# Designing a nanobody against a MoaD/ThiS family protein

A site made of strands, loops and a glycine-rich tail poses a chemical problem: a binder must cover its nonpolar side chains while replacing the hydrogen bonds that its polar groups make with water. Here the site belonged to a MoaD/ThiS family protein from Pseudomonadota, and the binder was a nanobody.

Target sequence: MVEVTLWGSLAAAAEGNSKVEIEAKNIRELFARLSERFPRLEPLMARGIAVAIDGTIYRDTWSKELPTGAEIYLLPRLAGG

Starting nanobody: QVQLQESGGGLVQPGGSLRLSCAASGFTFSVLYMYWVRQAPEKGLEWVSTIDVRDGSTYYKDSVKGRFTVSRDNAKNTLYLQMNSLKPEDAAQYYCAALGEYRGRLLQYRGQGTQVTVSS

Folding the sequences together gives this model.
Amino acid sequence: MVEVTLWGSLAAAAEGNSKVEIEAKNIRELFARLSERFPRLEPLMARGIAVAIDGTIYRDTWSKELPTGAEIYLLPRLAGG
Amino acid sequence: QVQLQESGGGLVQPGGSLRLSCAASGFTFSVLYMYWVRQAPEKGLEWVSTIDVRDGSTYYKDSVKGRFTVSRDNAKNTLYLQMNSLKPEDAAQYYCAALGEYRGRLLQYRGQGTQVTVSS
């Protein structure tokens, strides 16, 4: 179980929830579980989402593990890329 | 020395309006989003609205859609929140925040907040 912070457009697509608890071991599972729970997230994920884990931003690293207690943030596509 | 300074809070009657401002300065990195969060007593931070600095897209918590409008003056680097049809449940400390990236690191900043009180 990890707590994920959703900002901006992601929170809106998650029914206004800015913090969500999800059972996920890695980024792939996180995206799958979030899309299942909040279908409006899927179009945003298709456009590209970065994941910040303890302040480090990961892009396109779907197998990256989610440590217990980590600060996890979802960020819609970053500027310039 | 990133600074976010909110202003415009105050006391308003139900149904009234307020316009919050957030003067931003000192950024030496790419700002991705600017947004408003709020906190009522004994509650956690609640996201209210966001503007994507890159393309100007705006997003709102469902409970404020149609009543609140977020905007940004790029020349002044100032974020605004126009709040109309205010309800008692909107009373909170409102914080301006910015989300950016520098060399693969997430950078987050939040101002000191401005109080919005809705009298009954």
């Amino acid at each position: 179980m990890v707590e994920v912070t959703l900002w901006g457009s992601l929170a809106a697509a998650a029914e206004g929830n800015s913090k969500v608890e999800i059972e996920a071991k890695n980024i792939r599972e996180l995206f799958a579980r979030l899309s299942e729970r909040f279908p409006r997230l899927e179009p945003l994920m298709a456009r590209g989402i970065a994941v910040a884990i303890d302040g480090t931003i990961y892009r396109d690293t779907w197998s990256k593990e989610l440590p217990t207690g980590a600060e996890i943030y979802l960020l819609p596509r970053l500027a310039g890329g | 020395q990133v600074q976010l300074q909110e202003s415009g809070g105050g006391l308003v009657q139900p149904g009234g309006s307020l316009r919050l401002s957030c003067a931003a300065s000192g950024f030496t990195f790419s700002v991705l989003y600017m947004y408003w969060v709020r906190q009522a007593p004994e509650k956690g931070l609640e996201w209210v609205s966001t503007i994507d600095v890159r393309d100007g897209s705006t997003y709102y918590k469902d409970s404020v859609k149609g009543r609140f409008t977020v905007s940004r003056d790029n020349a002044k680097n100032t974020l605004y929140l126009q709040m109309n049809s205010l309800k008692p449940e909107d009373a909170a400390q409102y914080y301006c925040a910015a989300l950016g990236e520098y060399r693969g690191r997430l950078l987050q900043y939040r101002g000191q907040g401005t109080q919005v009180t809705v009298s009954s």

All structures and outcomes below were predicted by computation, and none was tested in the laboratory. Residues are numbered sequentially along each chain, not by an antibody scheme. The starting nanobody, which could not be placed reliably on the target, served as the first lead.

1. Against the current lead, F27Y+R54W likely lost on binding. The mutations added a hydroxyl to CDR1, the first binding loop, and replaced a charge with an aromatic ring in CDR2. No reliable complex emerged to explain the loss.

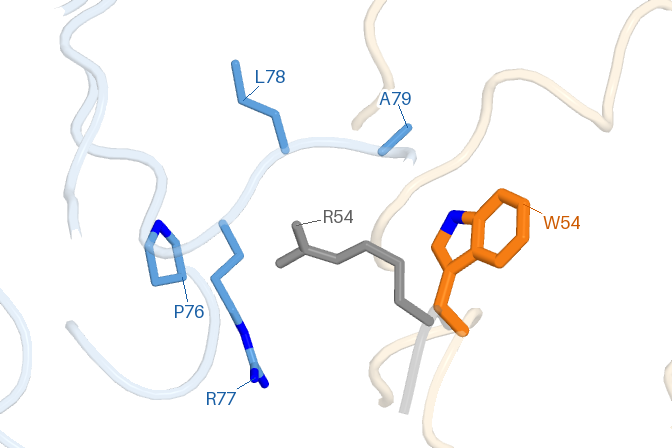
R54W near target Pro76 to Ala79, with the old side chain gray, the new one orange and target residues blue. In every panel, a dashed line is a polar contact in that particular model; the text goes by what most predictions agree on, which may be fewer bonds.

2. Given Q108E, the binder was expected to bind worse. An amide in CDR3 became a negatively charged carboxylate, but the binding geometry remained uncertain, and so did the cause.

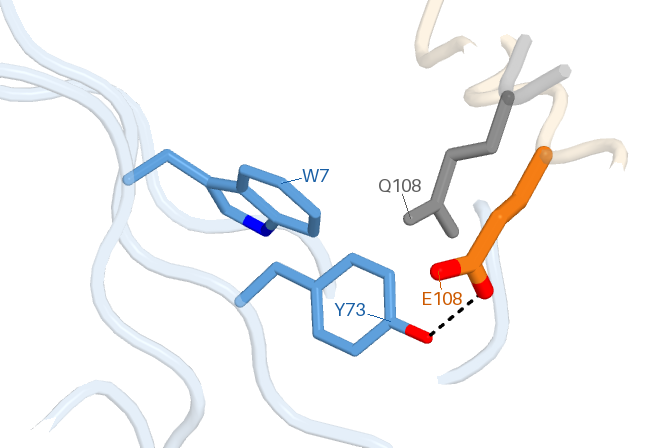
Q108E with target Trp7 and Tyr73.

3. For predicted binding, F27Y+R54W+L99M was beneficial, and this design became the current lead. In a now well-defined complex, binder Met99 lay against target Trp7, Leu75 and Pro76, while binder Trp54 covered Arg77, Leu78 and Ala79 in the target's tail. Binder Tyr27 had no steady partner. Only L99M separated this design from design 1, suggesting that flexible, unbranched methionine fitted the nonpolar patch better than leucine in this background.

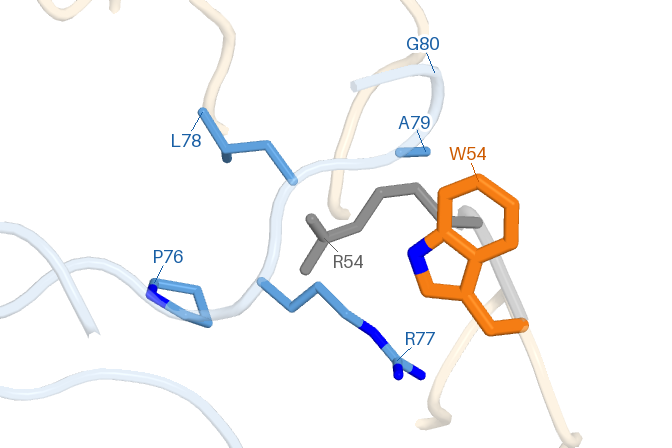
R54W with target Pro76 to Gly80.

4. The computed verdict on T50N+Y59N+R105E was greatly reduced binding. Binder Thr50 and Tyr59 had rested on target Gly8 and Ser9, and binder Arg105 had hydrogen-bonded to target Thr56 and the backbone of Asp54 and Gly55. The variant had no dependable placement. A glutamate side chain cannot donate hydrogen bonds as arginine does, which may have contributed.

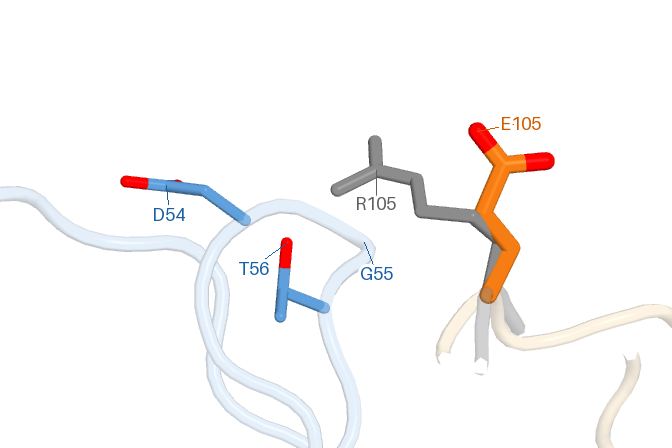
R105E with target Asp54, Gly55 and Thr56.

5. Against the current lead, W54G+G100V+R105G likely lost heavily on binding. Glycines removed both the ring covering the target's tail and the side chain bonded to its Asp54 to Thr56 stretch, while valine enlarged a CDR3 position without steady contacts. The complex became uncertain, and the three effects could not be separated.

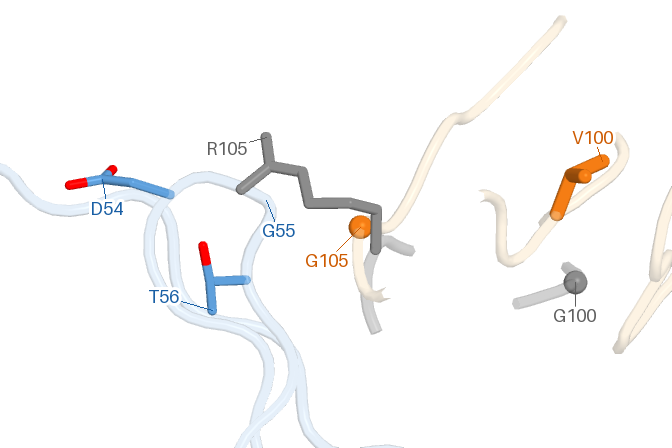
R105G+G100V with target Asp54, Gly55 and Thr56.

6. Given W54F+M99I+Q108D, the binder was expected to bind far worse, and its orientation was unresolved. The ring on the target's tail shrank, a branched side chain replaced methionine beside target Trp7, and a shorter acid replaced the glutamine that had hydrogen-bonded to target Tyr73. Any of these could have spoiled the fit.

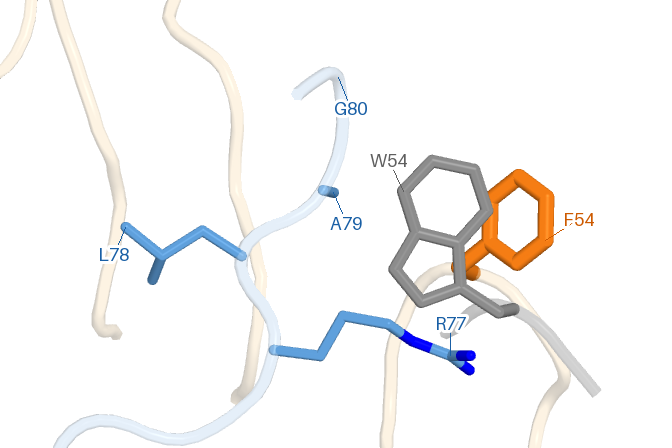
W54F laid onto the earlier design's pose, with target Arg77 to Gly80.

7. For modelled binding, D52R+Y59M+G104E was detrimental. Binder Asp52 had lacked a steady partner, but Tyr59 had touched target Ser9, and binder Gly104 had paired backbone to backbone with target Ile57. A side chain in place of that glycine might have disturbed the pairing, although no trustworthy complex remained to show it.

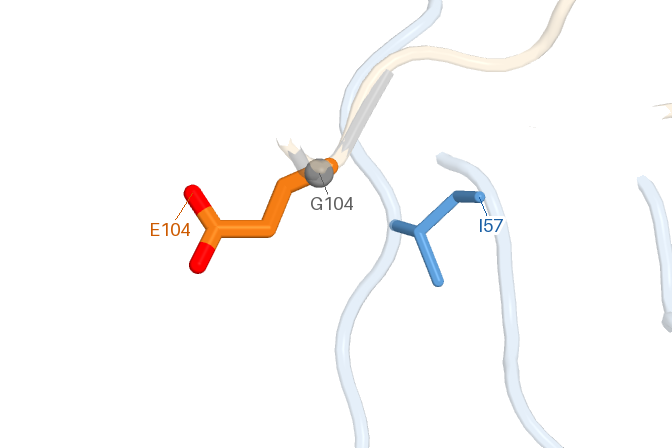
G104E with target Ile57.

8. The predicted verdict on Y59T+Q108I was much weaker binding, with no settled geometry. Threonine offered less surface than the ring that had met target Ser9, and isoleucine could not reproduce glutamine's hydrogen bond to target Tyr73. Either loss might have mattered.

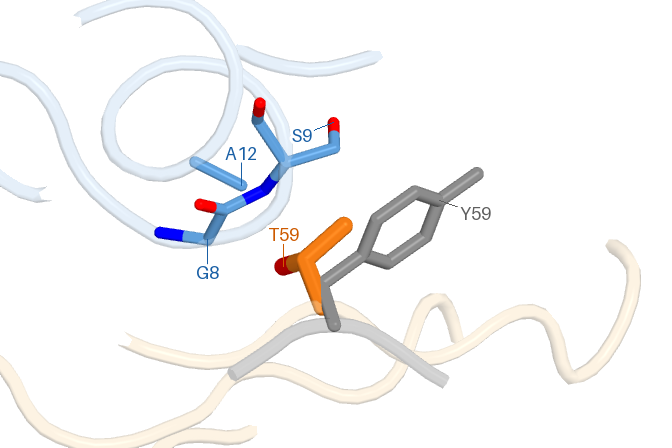
Y59T laid onto the earlier design's pose, with target Gly8, Ser9 and Ala12.

9. Against the current lead, T50V+D52E+L106K likely lost by a wide margin. Binder Leu106 had nestled among target Ala52, Gly55, Ile57, Tyr73 and Leu75, with a backbone hydrogen bond to Gly55. Burying lysine's charge in such nonpolar surroundings would probably be costly. However, the variant could not be positioned reliably, and the two CDR2 mutations may also have contributed.

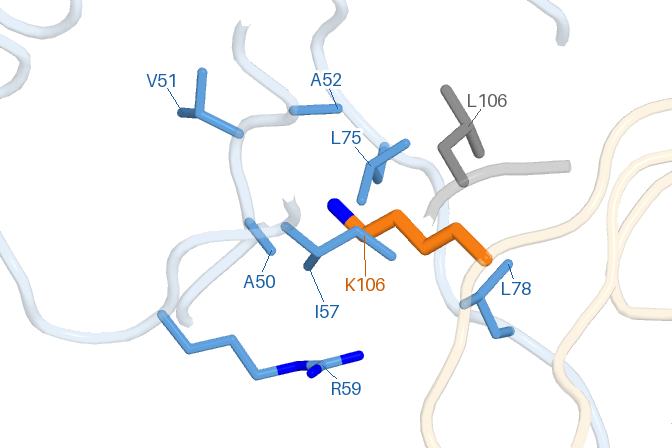
L106K laid onto the earlier design's pose, with target residues including Ala52, Ile57 and Leu75.

10. Given V53P+G100L, the binder was expected to bind far better, and both mutations were carried forward. Direct contacts explained little: binder Pro53 lost valine's faint contact with target Ala79, and binder Leu100 only grazed target Leu78 and Ala79. Elsewhere, binder Tyr27 now met target Ala79 and hydrogen-bonded to the Gly80 backbone, while binder Glu101 gained a backbone bond to target Ala79. Adding proline and removing glycine both restrict a chain, so the pair may have shaped the loops to receive the tail.

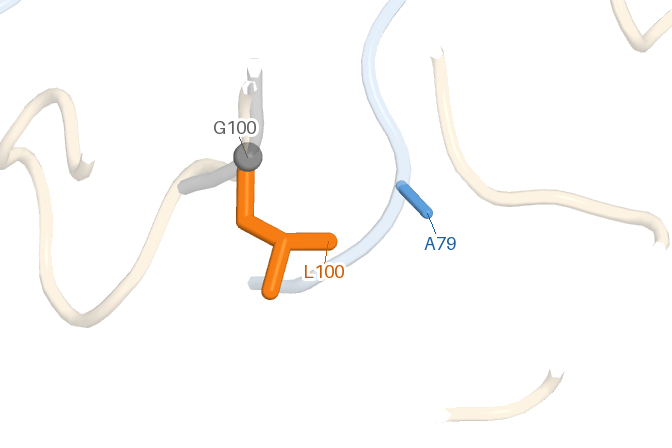
G100L with target Ala79.

11. For predicted binding, Y33R+T50I+E101M was severely detrimental, leaving no well-defined complex. Binder Tyr33 had covered target Pro76 and Leu78, a nonpolar surface probably ill suited to arginine. Isoleucine added bulk beside target Gly8, and methionine could not keep the salt bridge from binder Glu101 to target Arg59.

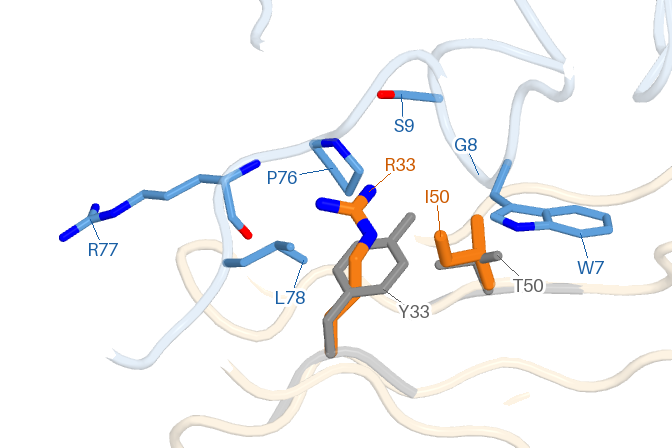
Y33R+T50I laid onto the earlier design's pose, with target Trp7 to Ser9 and Pro76 to Leu78.

12. The computed verdict on R105G was reduced binding. Arginine had lain against target Gly55 and hydrogen-bonded to Thr56 and the Asp54 backbone, whereas glycine merely brushed target Gly55 and Ile57. This single mutation suggested that arginine's bonds were useful, although a defined complex survived without them.

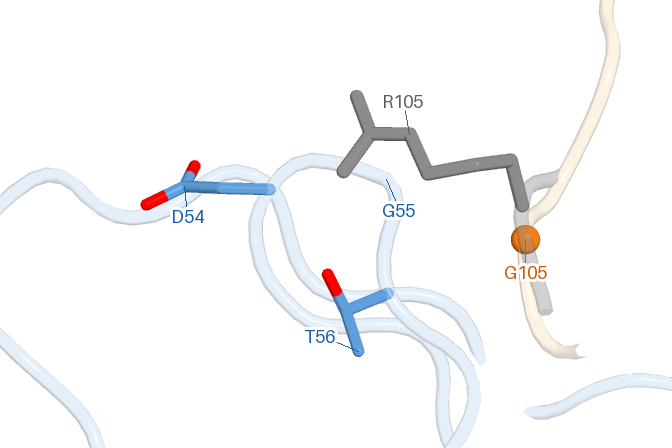
R105G with target Asp54, Gly55 and Thr56.

13. Against the current lead, E101V likely lost on binding. Valine kept the contact with target Ile57 and the backbone bonds to Ala79 and Gly81, and even added contact with Leu78. The salt bridge to target Arg59 disappeared, however, and the extra nonpolar contact apparently did not repay that loss.

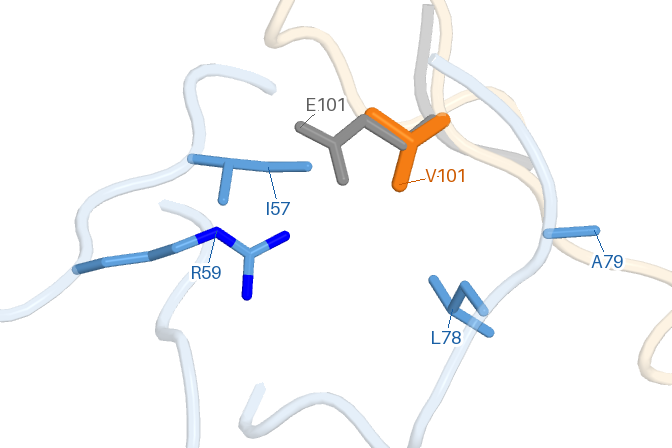
E101V with target Ile57, Arg59, Leu78 and Ala79.

14. Given W54Q+E101N+Q108I, the binder was expected to bind much worse. Its Gln54 only skimmed the tail, losing tryptophan's hydrogen bond to the target Arg77 backbone. Binder Asn101 lacked both the salt bridge and the backbone bonds to the tail, and Ile108 touched target Tyr73 without a hydrogen bond. Binder Tyr27, Arg103 and Arg105 also lost contacts, suggesting a wider loosening.

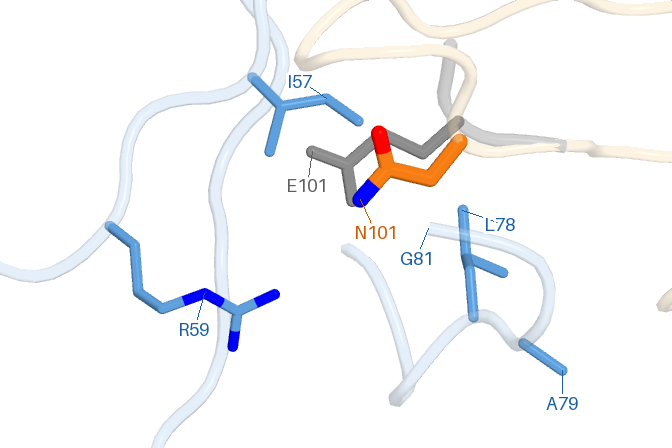
E101N with target Ile57, Arg59, Leu78, Ala79 and Gly81.

15. For modelled binding, L100S+E101F was strongly detrimental. Serine put a polar group where leucine had grazed target Leu78 and Ala79, and a bulky, uncharged ring replaced the partner of target Arg59. With the binder's placement now uncertain, the lost charge pair was only one plausible cause.

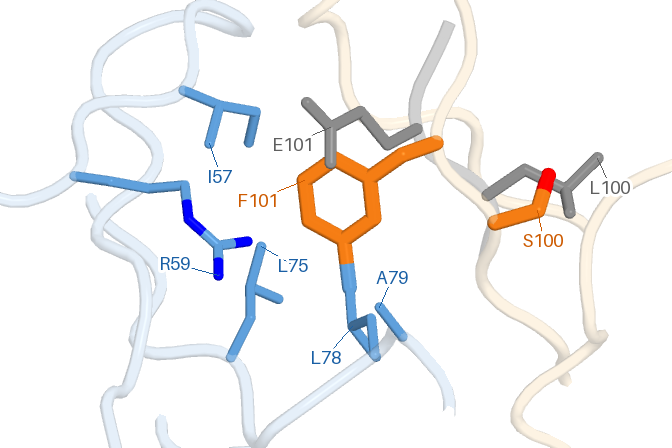
L100S+E101F with target Ile57, Arg59, Leu75, Leu78 and Ala79.

16. The predicted verdict on Y27F+W54R+M99L was sharply reduced binding. These mutations reversed design 3. Binder Phe27, lacking the hydroxyl, no longer held target Ala79 or Gly80. Binder Arg54 scarcely reached target Arg77, a like charge, and binder Leu99 made only glancing contact around target Trp7. The earlier trio thus appeared to remain valuable as a group.

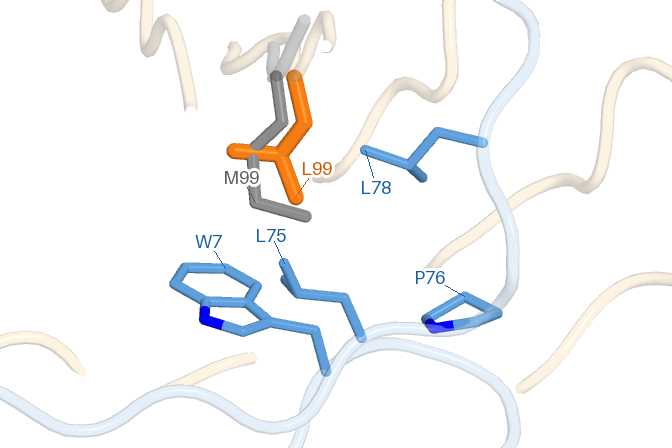
M99L with target Trp7, Leu75, Pro76 and Leu78.

17. Against the current lead, T50H+E101T+G104Y likely lost badly on binding, and no reliable complex was found. Rings replaced small residues that had sat against target Gly8 and Ile57, possibly crowding both sites, while threonine offered no charge to target Arg59.

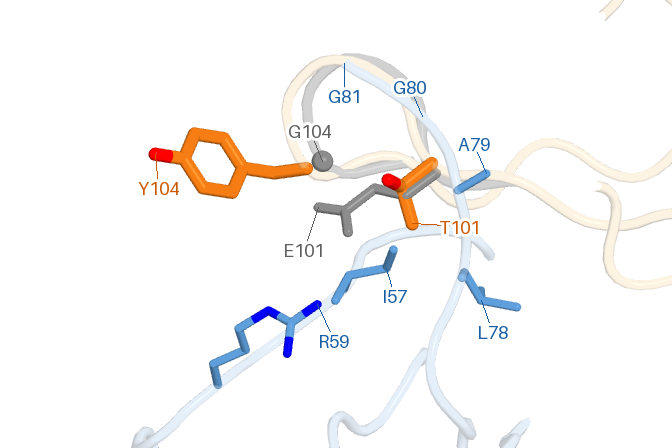
E101T+G104Y with target Ile57, Arg59 and Leu78 to Gly81.

18. Given Y35L+E101D+R105T, the binder was expected to bind far worse. Its Leu35 still touched target Trp7. Binder Asp101 kept the salt bridge, but it and Arg103 lost their backbone bonds to the tail, and Thr105 made none of arginine's hydrogen bonds. The shorter acid may have reached target Arg59 only by displacing CDR3, although its effect was not isolated.

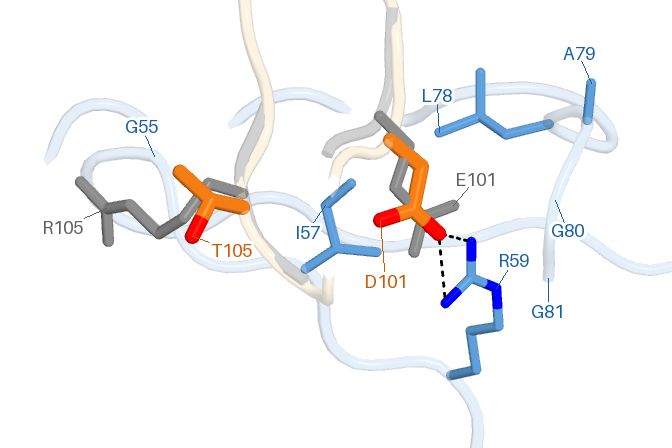
E101D+R105T with target Gly55, Ile57, Arg59 and Leu78 to Gly81.

19. For predicted binding, Y35V was highly beneficial, and it was kept. Like tyrosine, valine at this CDR1 position touched target Trp7. Nearby, binder Tyr33 gained contacts with target Trp7 and Gly8 and a hydrogen bond to the Ser9 backbone. In exchange, binder Trp47, Tyr59 and Met99 lost contact with target Trp7, Gly8 and Pro76, respectively. The smaller side chain may have let Tyr33 settle closer to the target.

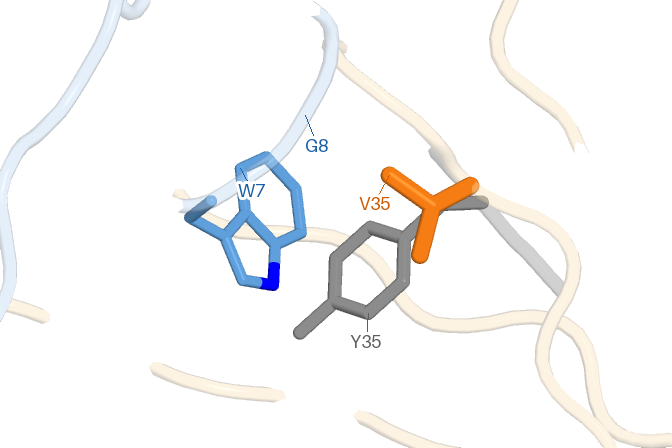
Y35V with target Trp7 and Gly8.

Design 19 was the best overall. It carried F27Y+Y35V+V53P+R54W+L99M+G100L, had a confidently modelled interface, and was predicted to bind far better than the start.

Final nanobody: QVQLQESGGGLVQPGGSLRLSCAASGYTFSVLYMVWVRQAPEKGLEWVSTIDPWDGSTYYKDSVKGRFTVSRDNAKNTLYLQMNSLKPEDAAQYYCAAMLEYRGRLLQYRGQGTQVTVSS

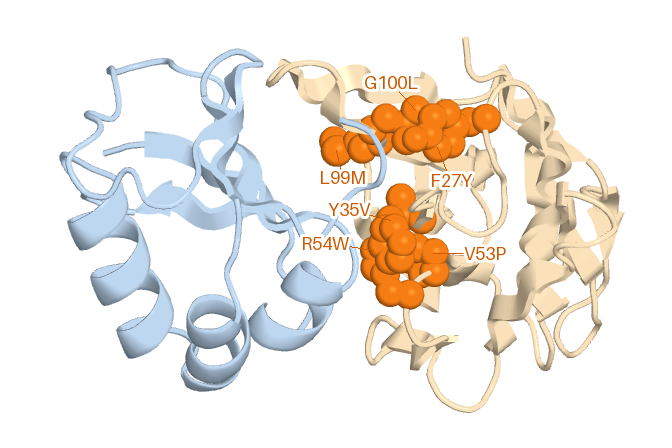
The final complex, with the target pale blue, the binder pale orange and side chains that differ from the start as orange spheres.

For this target, the predictions favored a CDR3 that paired its backbone with the target's, through binder Glu101 and Arg103 at the tail and binder Gly104 and Leu106 at target Ile57 and Gly55. The favored side chains on that loop were glutamate at 101 to reach target Arg59, a long hydrogen-bond donor at 105, and flexible, nonpolar methionine at 99 beside target Trp7. In CDR1, they favored compact valine over tyrosine at 35, with the binder's Tyr33 spanning target Trp7 to Ser9, Pro76 and Leu78.

Less directly, combined mutations supported binder Tyr27 and Trp54 along the tail, the Pro53 and Leu100 pair, nonpolar Leu106, and Gln108 as a partner for target Tyr73. The predictions argued against removing the acid at binder position 101 or the arginine at 105 and, more tentatively, against bulk at 50 or 104 and charge at 33 or 106.